Side-chain changes in a minibinder against a thioredoxin domain-containing protein

This site on a thioredoxin domain-containing protein poses a problem of mixed chemistry. Nonpolar side chains lie among charged groups and loop backbone, so a binder must cover the greasy parts without depriving the polar ones of hydrogen bonds.

Target sequence: MARTLSSPQVLKTGASAPDFQLKGVDGKMHSLSEYKGKATLVVFICNHCPFVKARIGDIVALQSKFKPSELQVVGINSNDPSYQDEGFDNMVKFSKEYGLNFPYLIDESQDIARAYGAVCTPDPFLFVDGKLAFHGRINDAMEPEARPTVPVMENNVRTLLSGKKLEKDFDPSIGCSIKWKNNN

Starting binder, 94 residues: QPPPFTLEDVRYYAKYMREWYVEDPKLFLRLLEEFAEQIFGGLSPEEREQFIQEQEQEEQQEEQQAQQAGGAERERRRLLAEASRRWIRAARQV

In silico complex, binder last:
């Protein structure tokens, strides 16, 4: 299984969030600018990845702990839609199977993954007031089989919502490499 | 395909990954071994040596501060110095 660590190459702390216009599993178009809450967590995920499957319940739980005015999670699938178990129809199935309580959007051109510098799934980017505040893992469970003991993202969201700064604003995630289309 | 890491990228990575050594040294070493080529493979020999020198300076600073600290803070600083030594070793082996 090909896997990689999050890359700090494109977005640095304080960078403005790249906007998008992407179709969600609800059949509607979504933009980042429509989310007016204090914090937005843009997380690159996919349908087939064991790292995503192991962590998706933690991400769903994270959204449940906050009102949308406090935190809005947004999932983006940037994998090649032709890769096994990827693509829009399988995203709809994945959303139902795992009970996603946040928008799940398809980045078919992969331009949004490139704009964020996303390289793996999960690859989480936390924005406060539209600026990157934290790029990093959901929790301390790195391998799919590991049991989390520290809810890293939840702790960081709570710290940031309280008006405090983080001591650590990059804490790379590990996951399956994004499946890039064969581009000419 | 994202571009190779620049020296600035490697510095940023090292700054924030060193805490993994304090939290879980085995995890840190496994990840560093696995991803060393991704991290360092794009650096020129001059950039790699500059990174190594910076890590040697950080190692020395952490050891000095550890000698003046006590208890848990001393141990934390010794682990951070060891993390710098592990970065140096990995950079030299790629």

All structures and binding effects here were computed, so read each as a prediction rather than a measurement.

In the starting model, the binder's N-terminal loop lay near target Q9. Its first helix ran past target P8, F170 and P172, and its second met the target strand holding R3, T4 and L5. Every mutation below was made in the binder, and each variant was compared with the baseline, the best design up to that point.

Variant 1. Y16->H/E34->K scored about level with the baseline. In the first helix, histidine retained tyrosine's packing on target F170 and hydrogen bond to target D169, and met target K168 through a backbone hydrogen bond instead of packing. In the second helix, lysine gave up a salt bridge to target R3, now a nearby like charge, but formed one with target E143. Gains and losses may have cancelled, and neither mutation was kept.

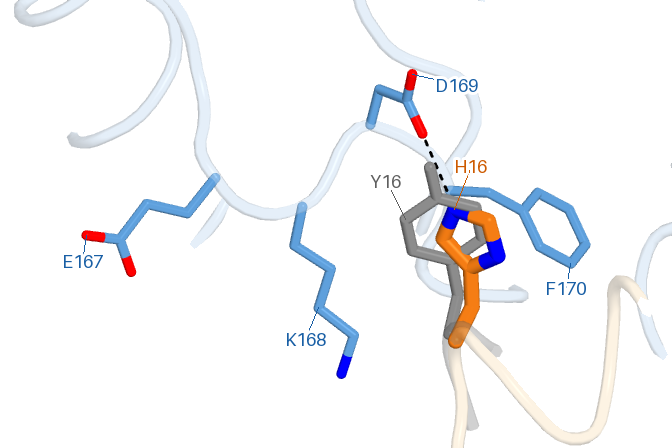
Y16->H beside target K168, D169 and F170, with the old side chain gray, the new one orange and target residues blue. Here and below, any dashes link polar atoms that lie close in one sampled model; the description keeps to bonds found in a majority of the models.

Variant 2. D9->N/Y16->S brought a large predicted gain. In the first helix, D9 had packed on target Q9 and formed a salt bridge with target K12, whereas the neutral asparagine packed on target P8. Serine lost tyrosine's hydrogen bond to target D169 but still touched target F170, bonded to its backbone and made a backbone hydrogen bond with target K168. A small polar residue may let the helix settle against this loop, although the two mutations cannot be credited separately. Both entered the baseline.

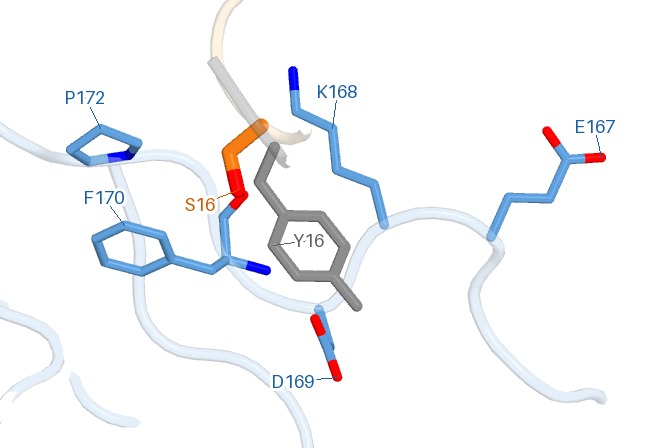
Y16->S beside target K168, D169, F170 and P172.

Variant 3. Q1->M/Y12->F scored far below the new baseline. At the binder's N-terminus, methionine packed on target W180, where glutamine had only grazed target N184. In the first helix, phenylalanine preserved the packing on target P8 and F170 but lacked the hydroxyl through which Y12 had bonded to target D169. That lost bond was a plausible cause, though the methionine could have contributed. The pair was discarded.

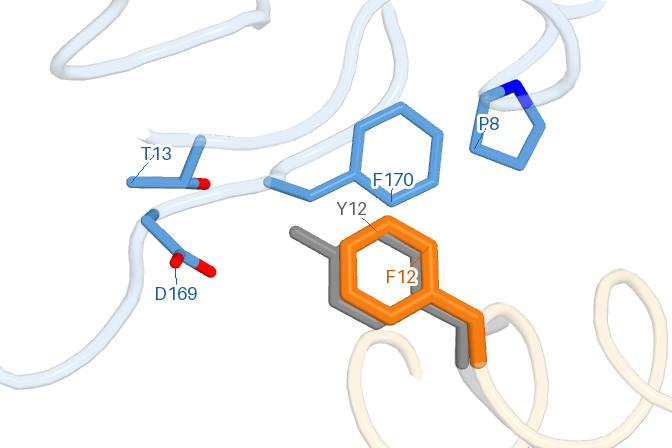
Y12->F beside target P8, D169 and F170.

Variant 4. F35->N was predicted to be very harmful. From the second helix, the phenylalanine ring had covered target R3, T4, L5 and I174. Asparagine made no lasting contact, and binder Y13 also lost its packing on target P172. A short amide was probably too small and too polar for this patch, so F35 stayed.

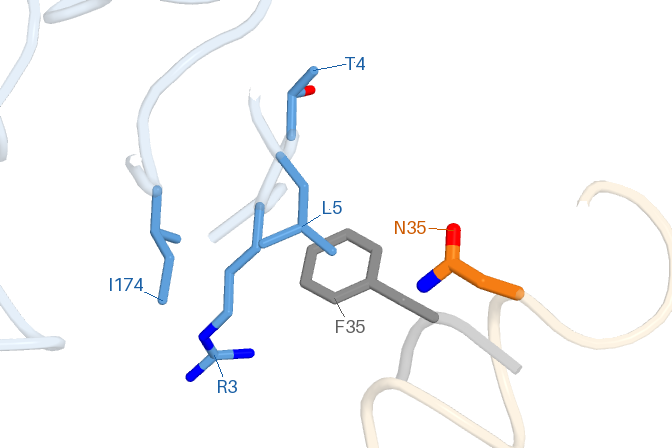
F35->N beside target R3, T4, L5 and I174.

Variant 5. For Y13->R, the result was a large predicted loss. This first-helix tyrosine had packed on target L5, P8, F170 and P172 while hydrogen bonding to the backbone of target S6. Arginine kept that bond and the L5 contact but lost the three ring-shaped partners. New packing by binder F5, N9 and M17 did not compensate, which suggested that the aromatic face mattered. Y13 was retained.

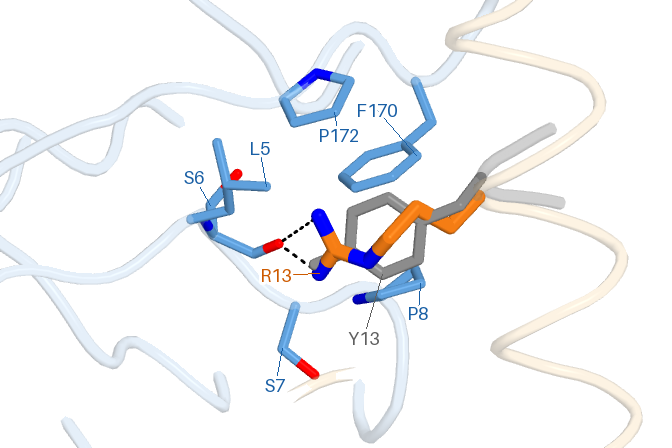
Y13->R beside target L5, S6, P8, F170 and P172.

Variant 6. E23->Y/F35->R scored far below the baseline. In the first helix, tyrosine replaced a salt bridge to target R137 with packing on target M142 and E143 and a hydrogen bond to the latter. Arginine traded the packing of F35 for hydrogen bonds to target T4 and the backbone of target L5 and S6. The binder shifted on the target, and its Y13 lost hold of target L5 and S6. Removing the ring at 35 was the likelier cause, given variant 4, but was not isolated here. Neither mutation was kept.

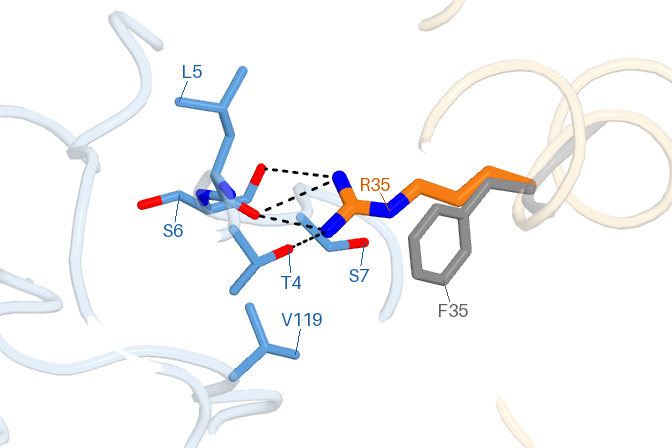
F35->R near target T4, L5 and S6, with the old binder superimposed on the new pose.

Variant 7. R74->Q was predicted to be harmless, with no clear benefit either. Neither side chain made steady contact with the target from this spot in the fourth helix, which probably explained the indifference. Binder R30 came near the like charge of target R3 without evident cost. The baseline was unchanged.

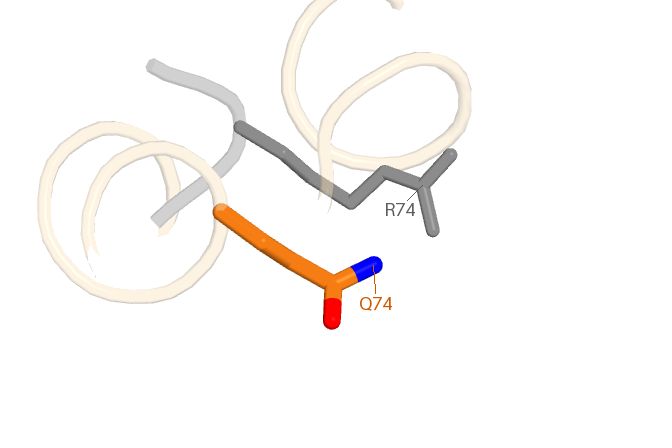
R74->Q, with no target residue near enough to be drawn.

Variant 8. F35->S produced a predicted loss. Serine only brushed target L5, leaving most of the ring's former patch uncovered, while binder W20 picked up packing on target I174. The penalty was milder than with asparagine, for reasons the contacts did not settle. Both results pointed to a need for nonpolar bulk here, and F35 remained.

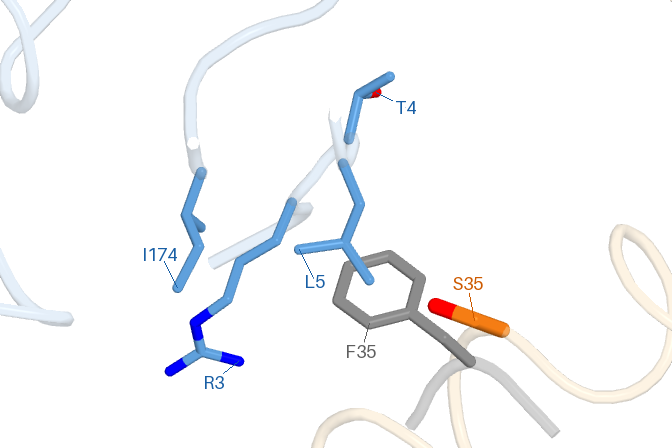
F35->S beside target R3, T4, L5 and I174.

Variant 9. Y12->F/E23->L was predicted to be strongly harmful. Phenylalanine again could not bond to target D169, and this time it also lost target P8 and scarcely reached target F170. Leucine gave up the salt bridge to target R137 and found no stable partner. Two poor variants now shared Y12->F, which cast suspicion on removing the hydroxyl without proving the case. The pair was dropped.

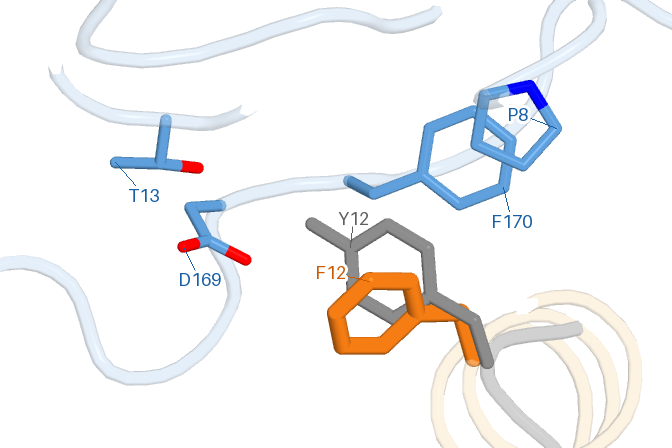
Y12->F beside target P8, D169 and F170.

Variant 10. L31->K scored above the baseline. From the second helix, leucine had made only glancing contact with target I174. Lysine packed on target M142 and I174 and formed a salt bridge with target E143, despite lying near the positive target R3. Its long hydrocarbon stem and charged tip seemed to suit this boundary between greasy and acidic surface. Binder Q38 also gained a hydrogen bond to the backbone of target L5, and binder I39 packed on that leucine. K31 joined the baseline.

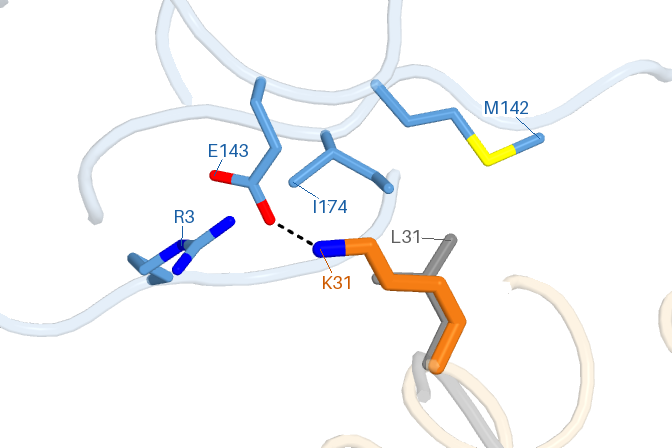
L31->K among target R3, M142, E143 and I174.

Variant 11. With P3->Y came a predicted loss. In the N-terminal loop, proline had packed on target Q9 and V10. Tyrosine preserved the backbone hydrogen bond to target Q9 but neither packing contact. Proline's compact ring may have both fitted the surface and stiffened the loop, and it was kept.

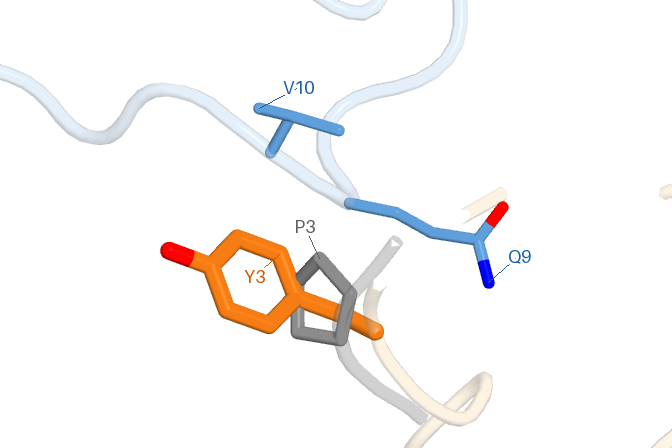
P3->Y beside target Q9 and V10.

Variant 12. S16->F scored far below the baseline. Phenylalanine packed on target K168 and F170, but both of the hydrogen bonds that serine had made with those residues disappeared. A bulky ring without a polar group probably fitted poorly against the loop's backbone. S16 stayed.

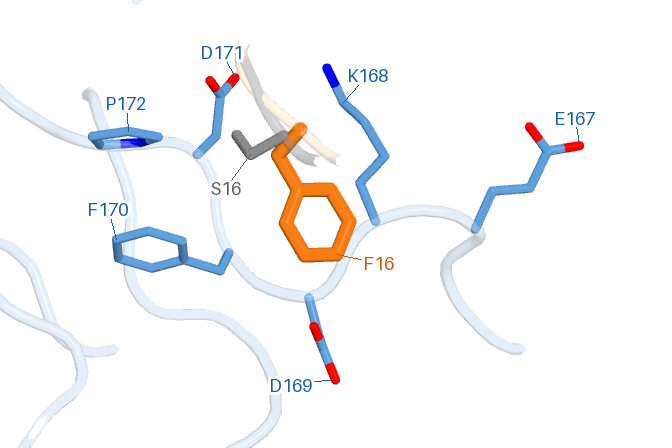
S16->F beside target K168, D169 and F170.

Variant 13. S16->M led to a large predicted loss. Methionine, like phenylalanine, packed on target K168 and F170 at the expense of both hydrogen bonds, and binder E34 now lay near the like charge of target E143. Flexibility apparently did not make a larger nonpolar side chain acceptable. Tyrosine, histidine and serine had each hydrogen bonded to this loop, which these last two replacements did not. Serine was again retained.

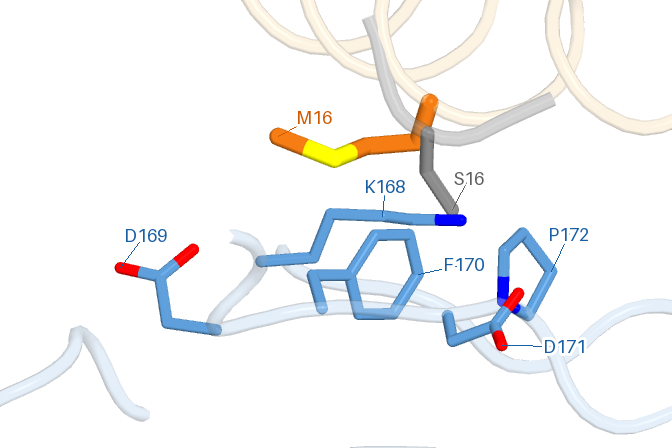
S16->M beside target K168, D169 and F170.

Variant 14. E23->A was predicted to be helpful. Alanine gave up the salt bridge to target R137 and made no steady contact of its own, so the contacts did not explain the gain. Alanine favors helices, and an exposed salt bridge can be worth little, but these were only possible reasons. The result did suggest that losing this bridge had not been the main problem in variants 6 and 9. A23 was carried forward.

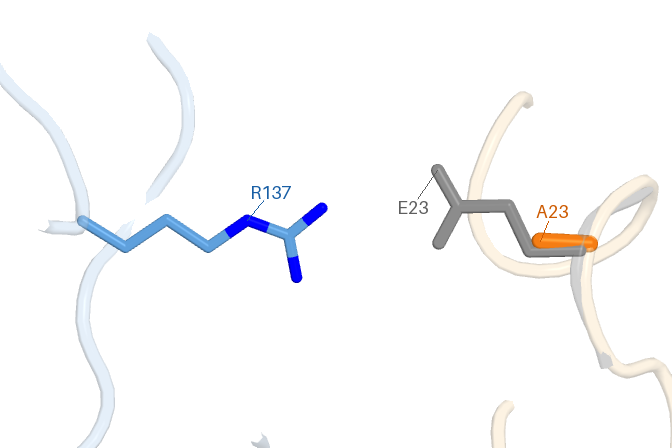
E23->A near target R137.

Variant 15. E34->D scored below the baseline. Aspartate kept the salt bridge to target R3, but packing was lost between binder Q38 and target L5, and between binder P3 and target V10. The shorter side chain may have needed a slight rearrangement to reach its partner, and aspartate also suits helices less well. E34 remained.

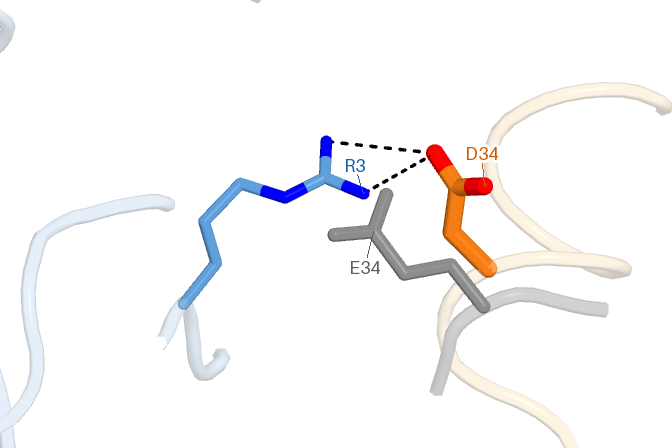
E34->D beside target R3.

Variant 16. E8->D gave no clear predicted change. In the first helix, glutamate had only skimmed target K12, and aspartate had no lasting contact. There was apparently little to lose at this edge of the interface, and the mutation was not adopted.

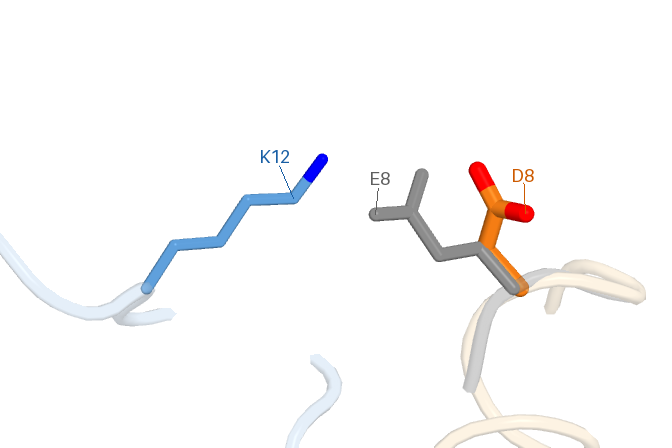
E8->D near target K12.

The best design was variant 14, carrying D9->N/Y16->S/E23->A/L31->K. It scored far above the starting binder, and its interface was predicted with confidence.

Final sequence: QPPPFTLENVRYYAKSMREWYVADPKLFLRKLEEFAEQIFGGLSPEEREQFIQEQEQEEQQEEQQAQQAGGAERERRRLLAEASRRWIRAARQV

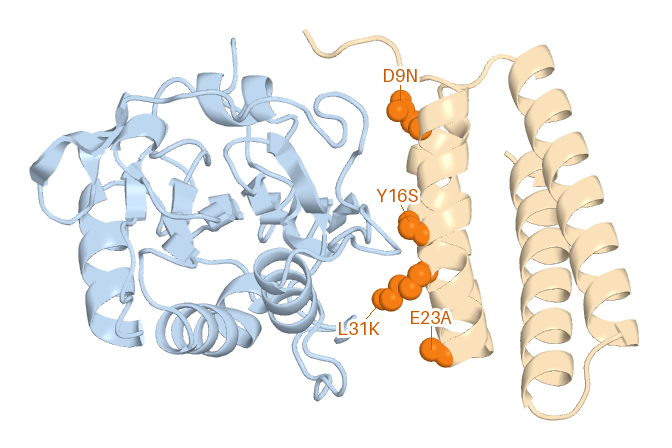
The final complex, with the target pale blue, the binder pale orange and side chains that differ from the start as orange spheres.

The predictions favored a binder with two aromatic anchors: Y13 against target L5, P8, F170 and P172, and F35 against target R3, T4, L5 and I174. Polar or charged replacements fared poorly at both. Binder Y12 appeared to need its hydroxyl for target D169, although that was never tested alone. Binder W20 also made broad contact, spanning target R137, M142, P172 and I174 and bonding to target D171, but was never varied.

Around this core, the models favored a small polar serine at binder position 16, introduced together with asparagine at 9, and disfavored large nonpolar residues at 16. They preferred proline at 3, alanine at 23, glutamate over aspartate at 34, and a lysine at 31 that could lie across target M142 and I174 and reach target E143. Salt bridges were not automatically worth keeping, since two of the three improvements removed one. The main things to avoid were stripping the rings from positions 13 and 35 and trading hydrogen bonds to the target's K168–F170 loop for nonpolar bulk.